# Side-chain swaps in an antibody against a fungal RRM domain

The target is an RRM domain-containing protein from Basidiomycota, possibly a single domain of a longer chain. The binder is an antibody Fv.

Target sequence: MPDKYQPPNKILFIQNLPENAGKDALEVLFKQYPNLVEVRTIPGRSNTTFVEYVDATSSGVAKDALHNYKFDGKHKIKVTFAKQ

Starting antibody: VH: DVQLQESGPSLVKPSQTLSLTCSVTGDSITNRKWSWIRKFPGNRLEYMGYVFGEDDTDYNPSLKSRISITRDTSKNQYYLDLNSVTTEDTATYYCANLAQYYWGQGTLVTVSA VL: DIVLTQSPATLSVTPGNSVSLSCRASQSITGYLHWYQQKSHESPRLLIKYANTLQSGIPSRFRGRGRGTRFRLSINSVETEDFGMYFCQQKVDDLYTFGGGTKLEIK

The site centers on a helical stretch from A56 to L66 and the following loop, H67 to K70. Around it lie K4 to P8 near the N-terminus, Q32 and Y33, K76, and the strand residue F81.

Antibody residues carry H: for heavy or L: for light, numbered sequentially along each chain, and target residues have no prefix. Each variant is built on and compared with the template, the best design so far. All structures and binding effects here come from computation rather than measurement.

## H:F52D and L:D94N

Combining H:F52D with L:D94N is predicted to weaken binding sharply. In the template, H:F52 in CDR-H2 rests against L66, N68 and Y69, while L:D94 in CDR-L3 hydrogen-bonds to N68. The variant has no reliable pose. Losing either the ring or the light-chain charge could be responsible.

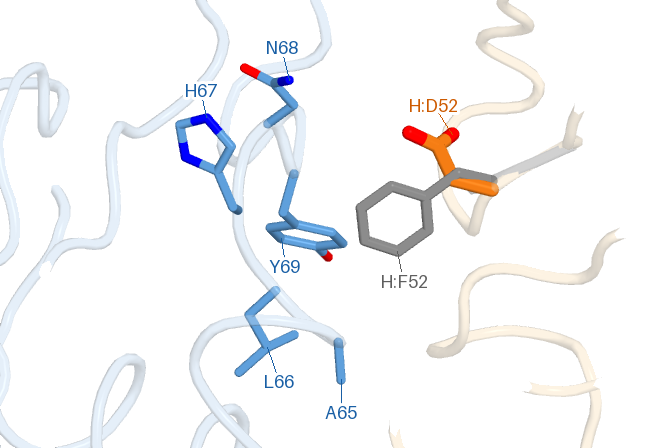
H:F52D overlaid on the template's pose near L66, N68 and Y69, with the old side chain gray, the new one orange and target residues blue. The close-ups each come from a single predicted structure, whose polar contacts are dashed; the description keeps to bonds found in a majority of the models.

## L:D94M

On its own, L:D94M underperforms badly in silico, and its placement on the target is uncertain. Methionine is a poor substitute for aspartate as a hydrogen-bond acceptor, which suggests that the spot beside N68 needs a polar partner.

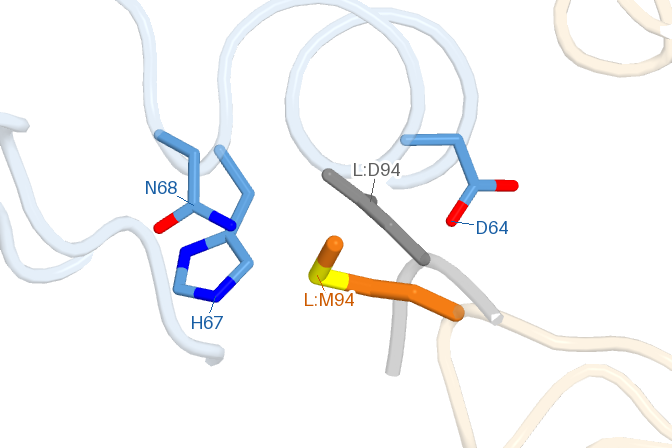
L:D94M near D64, H67 and N68.

## H:Q100L and L:T30N

Predicted binding is essentially unchanged by H:Q100L with L:T30N. The CDR-H3 glutamine lies against Y33, whereas leucine only grazes V61. In CDR-L1, asparagine keeps threonine's hydrogen bond to the Y5 backbone but not its packing. H:N31 and H:R32 also lose contacts with Y33, so that patch seems to have some slack. The template stays.

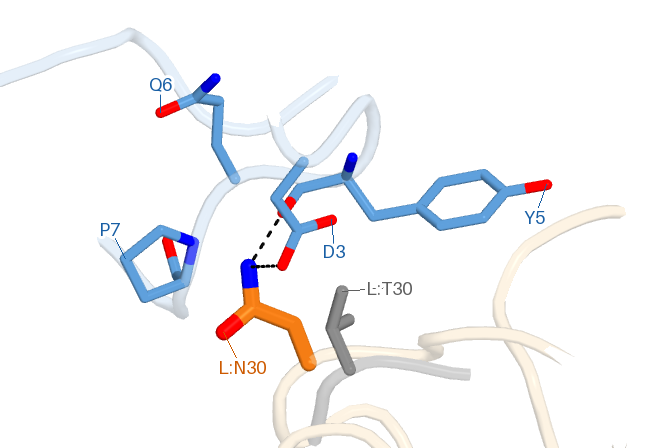
L:T30N beside Y5, Q6 and P7.

## H:N31T and H:F52W

The pairing of H:N31T and H:F52W is predicted to diminish binding. The template's H:N31 makes a backbone hydrogen bond with Y33, but the variant's contacts cannot be read with confidence. Tryptophan may fit the L66–Y69 surface poorly, or the branched threonine may disturb CDR-H1.

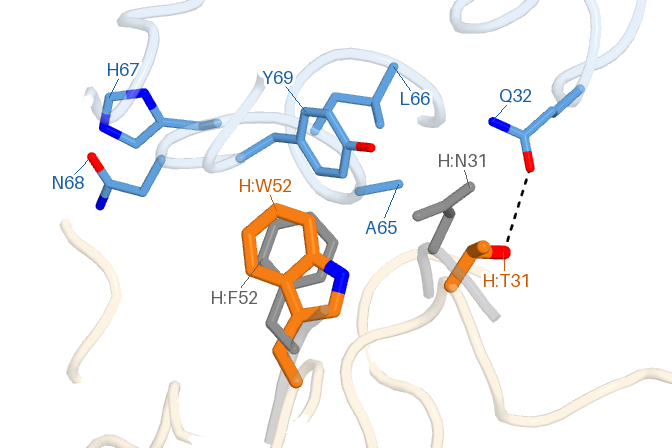
H:F52W and H:N31T with Q32, L66, N68 and Y69.

## L:D94E

L:D94E outperforms the template in silico. Glutamate keeps the charge and reaches one carbon farther, trading the hydrogen bond to N68 for packing against H67. Elsewhere L:T53 meets T57 and L:K91 settles against its salt-bridge partner D64, while H:F52 leaves L66. Since the similarly long methionine fares poorly, the benefit probably needs the acid as well as the reach. This variant becomes the template.

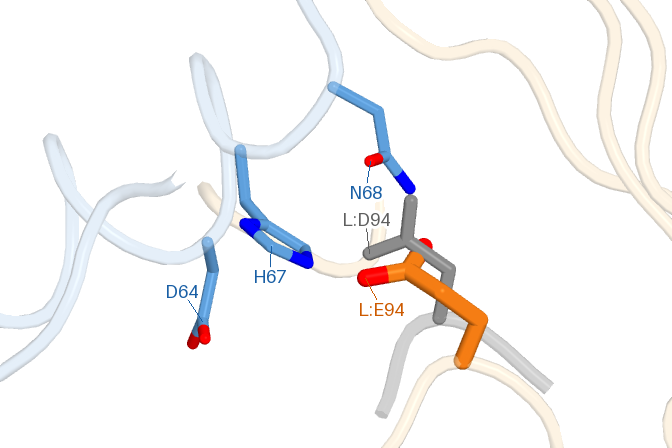
L:D94E alongside D64, H67 and N68.

## H:K33R and H:F52N

A large drop in binding is predicted for H:K33R with H:F52N, and no dependable pose emerges. The template's lysine touches A65 and donates hydrogen bonds to the backbone of D64 and H67, near the helix's end. Arginine's broad tip may not suit that niche, and asparagine offers N68 and Y69 less surface than phenylalanine does.

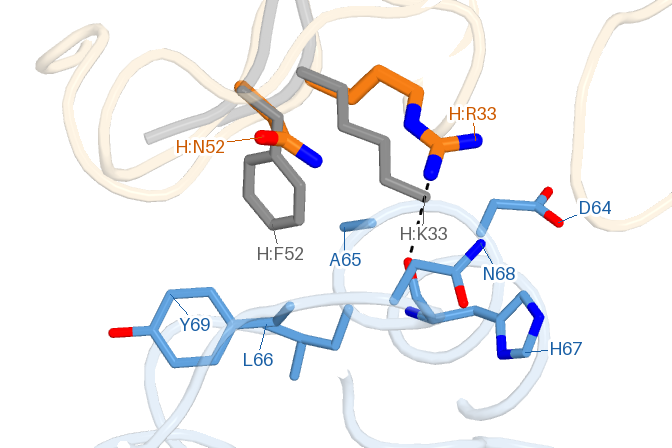
H:F52N and H:K33R by the stretch from D64 to Y69.

## H:F52R and L:T30N

With H:F52R and L:T30N, the design underperforms in silico. Arginine keeps contact with Y69 and hydrogen-bonds to the backbone of A65, H67 and N68. Asparagine retains the Y5 backbone bond and reaches D3, and new bonds form elsewhere on the heavy chain.

However, H:K33 loses its bond to H67, H:D56 its salt bridge with K76, and L:T53 its contact with T57. The new polar contacts may not repay these losses and the cost of shedding water.

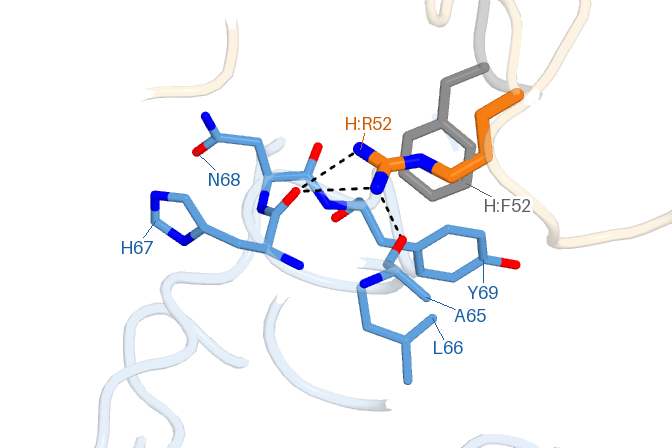
H:F52R next to A65, H67, N68 and Y69.

## H:F52I

The single swap H:F52I is predicted to weaken binding greatly, leaving the complex without a trustworthy arrangement. Isoleucine is hydrophobic too, but branched where phenylalanine is flat. The surface at N68 and Y69 apparently selects for shape as well as greasiness.

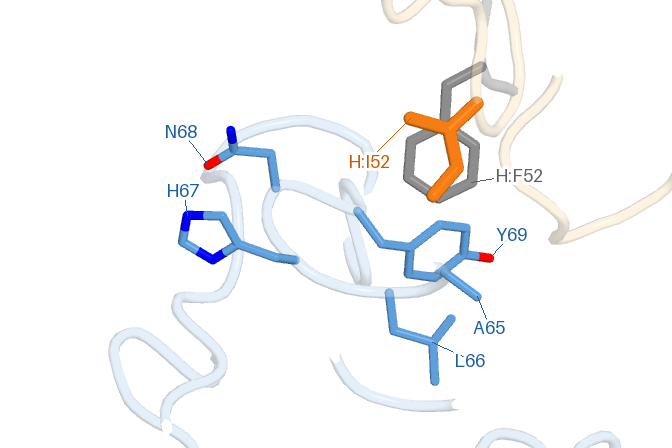
H:F52I facing N68 and Y69.

## H:Y50W and L:Y50H

Swapping in H:Y50W and L:Y50H puts the variant far behind in silico, with its binding mode unresolved. The heavy-chain tyrosine only brushes N68, while the light-chain one, in CDR-L2, covers P8, G60 and F81. A smaller, more polar histidine may cover that nonpolar patch poorly, though crowding by tryptophan is also possible.

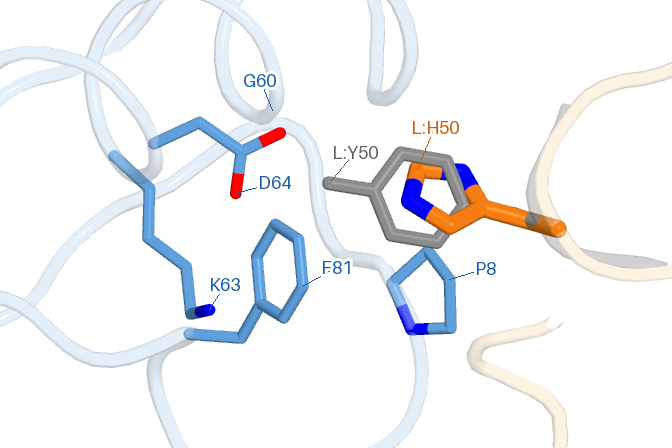
L:Y50H with P8, G60, D64 and F81.

## L:N52T

L:N52T is predicted to diminish binding. Neither residue touches the target consistently, but neighboring L:T53 loses its contact with T57. A small shift in CDR-L2 is plausible, although the contacts do not settle the cause.

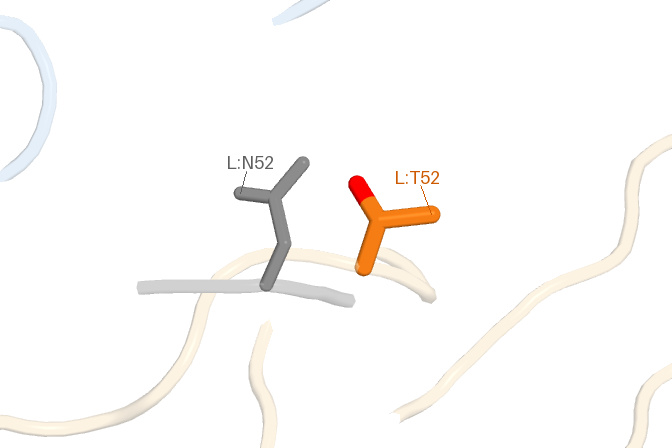
L:N52T, with no target residue close enough to draw.

## H:F52Y and H:D56R

Together, H:F52Y and H:D56R underperform by a wide margin in silico and yield no convincing pose. The template's H:D56 forms a salt bridge with K76, so arginine could turn attraction into repulsion. Tyrosine adds only a hydroxyl to the ring against N68 and Y69, but its effect cannot be separated out.

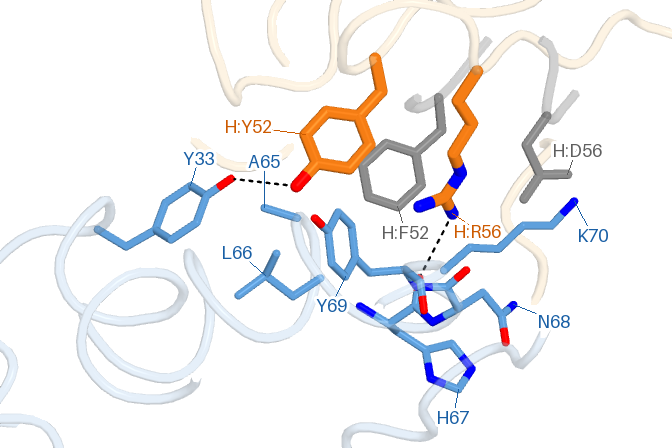
H:F52Y and H:D56R near N68, Y69 and K70.

## H:A99G and L:T30N

Binding is predicted to weaken steeply with H:A99G and L:T30N, and the docking becomes uncertain. H:A99 sits against D64 and A65, and glycine removes its methyl group while loosening CDR-H3. L:T30N, at the Y5 backbone contact, is tolerated in an earlier pairing, so glycine is the likelier cause, though it is not tested alone.

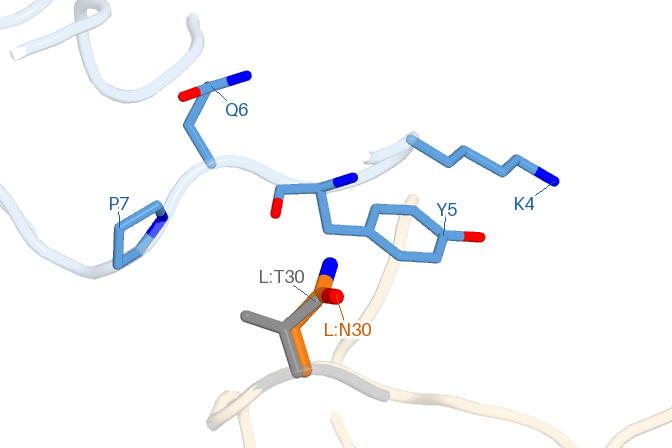
L:T30N overlaid on the template's pose beside K4, Y5 and Q6.

## L:Y32F and L:Y50V

L:Y32F plus L:Y50V is predicted to diminish binding severely. The template's L:Y32 nestles against Y5, Q6 and F81 and hydrogen-bonds to the Q6 backbone. Phenylalanine lacks the hydroxyl for such a bond, and valine is probably too short to span P8, G60 and F81. Without a credible pose, the blame cannot be divided.

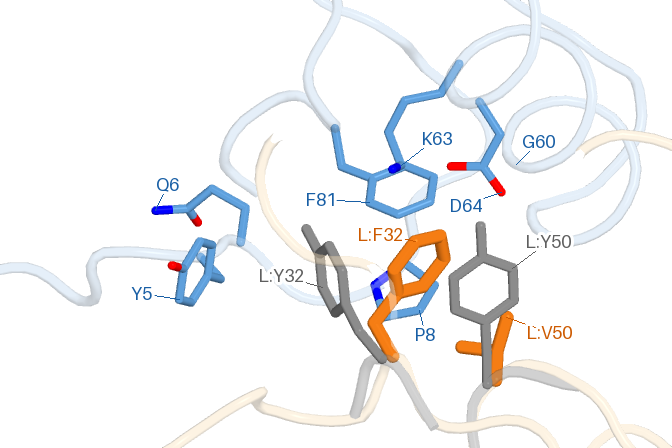
L:Y32F and L:Y50V overlaid on the template's pose near Y5, Q6, P8, G60 and F81.

## L:T30S and L:V92A

The combination of L:T30S and L:V92A is predicted to boost binding substantially. Serine lies against Y5 in place of threonine's bond to its backbone, and alanine keeps valine's contact with the same residue. L:E94 also gains a hydrogen bond to H67. Trimming these branched side chains may let the light chain seat more comfortably around Y5, though neither can be credited alone. Both swaps enter the template.

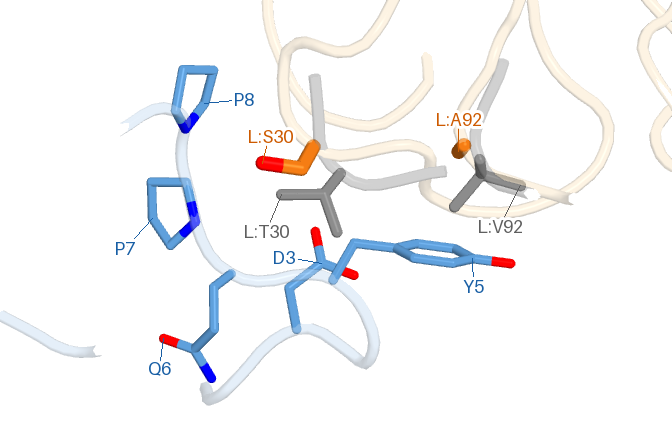
L:T30S and L:V92A around Y5, Q6 and P7.

## L:S30D and L:Y96R

Introducing L:S30D and L:Y96R makes the design underperform heavily in silico, with no well-defined pose. Aspartate puts a charge where serine meets Y5, not far from the acidic D3. L:Y96 hardly reaches D64, but this position typically helps pair the antibody's chains, so arginine could be disruptive too.

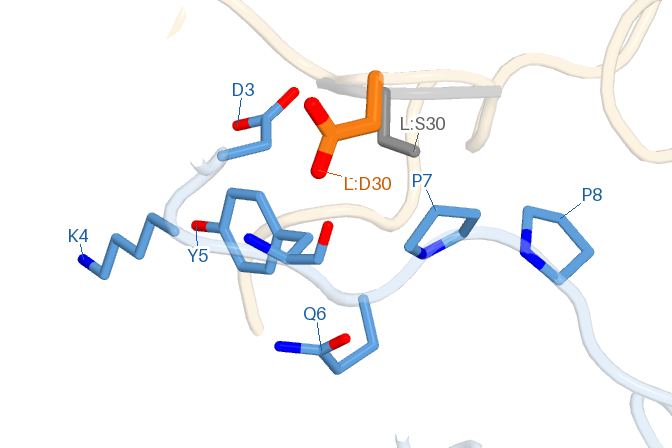
L:S30D overlaid on the template's pose near D3, K4 and Y5.

## H:R32G and L:K49I

H:R32G with L:K49I is predicted to strengthen binding. Glycine gives up arginine's hydrogen bond to Q32 and only skims Y33, but H:N31 now bonds to and leans on Q32. At framework position L:49, isoleucine keeps the T57 contact without lysine's charge, which may suit threonine's methyl group. L:S30 gains a bond to the Y5 backbone, while H:D56 loses its salt bridge with K76. Either swap could drive the gain, and both are carried forward.

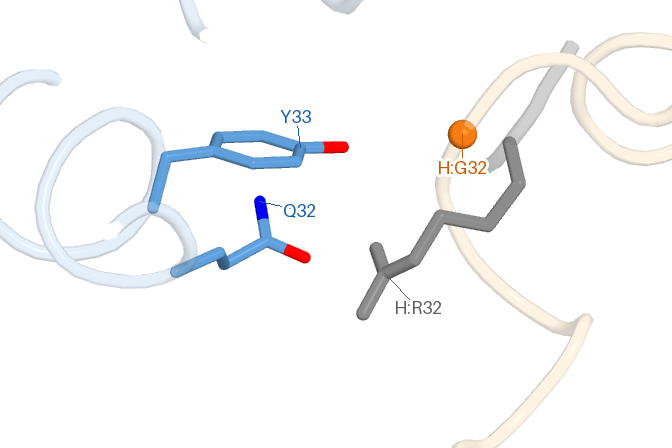
H:R32G beside Q32 and Y33.

## L:Y50W and L:A92V

L:Y50W and L:A92V perform about level with the template in silico. Tryptophan covers P8, G60 and F81 as tyrosine does, and valine still meets Y5. H:K33 slips off A65, and L:E94 loses its hold on H67. Both larger residues appear tolerable together, although opposing effects could be canceling. Neither is kept.

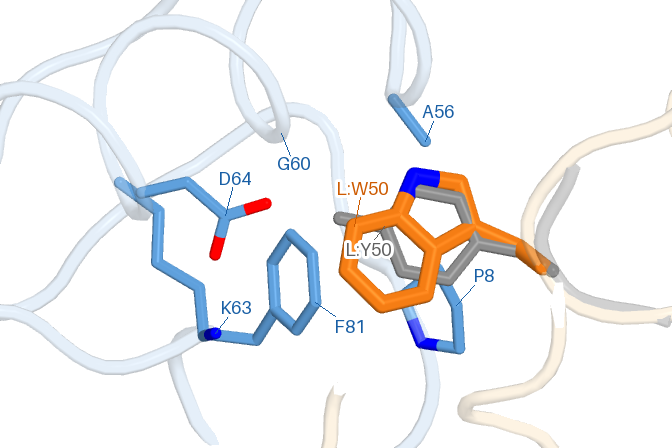
L:Y50W against P8, G60 and F81.

## The design with H:R32G, L:T30S, L:K49I, L:V92A and L:D94E

The best design carries these five swaps and far outperforms the starting antibody in silico, with a confidently modelled interface.

Final antibody: VH: DVQLQESGPSLVKPSQTLSLTCSVTGDSITNGKWSWIRKFPGNRLEYMGYVFGEDDTDYNPSLKSRISITRDTSKNQYYLDLNSVTTEDTATYYCANLAQYYWGQGTLVTVSA VL: DIVLTQSPATLSVTPGNSVSLSCRASQSISGYLHWYQQKSHESPRLLIIYANTLQSGIPSRFRGRGRGTRFRLSINSVETEDFGMYFCQQKADELYTFGGGTKLEIK

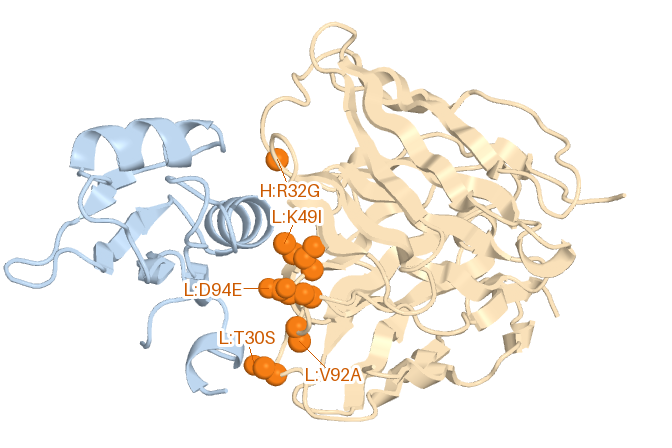
The whole final complex, with the target pale blue, the binder pale orange and side chains that differ from the start as orange spheres.

## What this target wants

The predictions favor large aromatics around F81. L:Y32 contacts Y5, Q6 and F81 and bonds to the K4 and Q6 backbone, while tyrosine, or possibly tryptophan, at L:50 covers P8, G60 and F81. Beside Y5, the small pair L:S30 and L:A92 does best, and nearby L:D93 forms a salt bridge with K4.

Along the helix, the favored design sets L:I49 against T57, pairs L:K91 with D64, fits little H:A99 against D64 and A65, and offers H:K33 to the backbone of D64 and H67. In the following loop, the predictions prefer glutamate at L:94 for H67 and N68, and phenylalanine at H:52 for L66, N68 and Y69. Contacts at Q32 and Y33 look more negotiable.

Above all, the predictions argue against replacing H:F52: every variant that does so falls behind, though only isoleucine is tested alone. They also disfavor methionine at L:94 and threonine at L:52. Paired swaps give more tentative warnings against shrinking L:Y50, removing the L:Y32 hydroxyl or H:A99 methyl, enlarging H:K33 and reversing the H:D56 charge. Added hydrogen bonds alone are no guarantee of stronger predicted binding.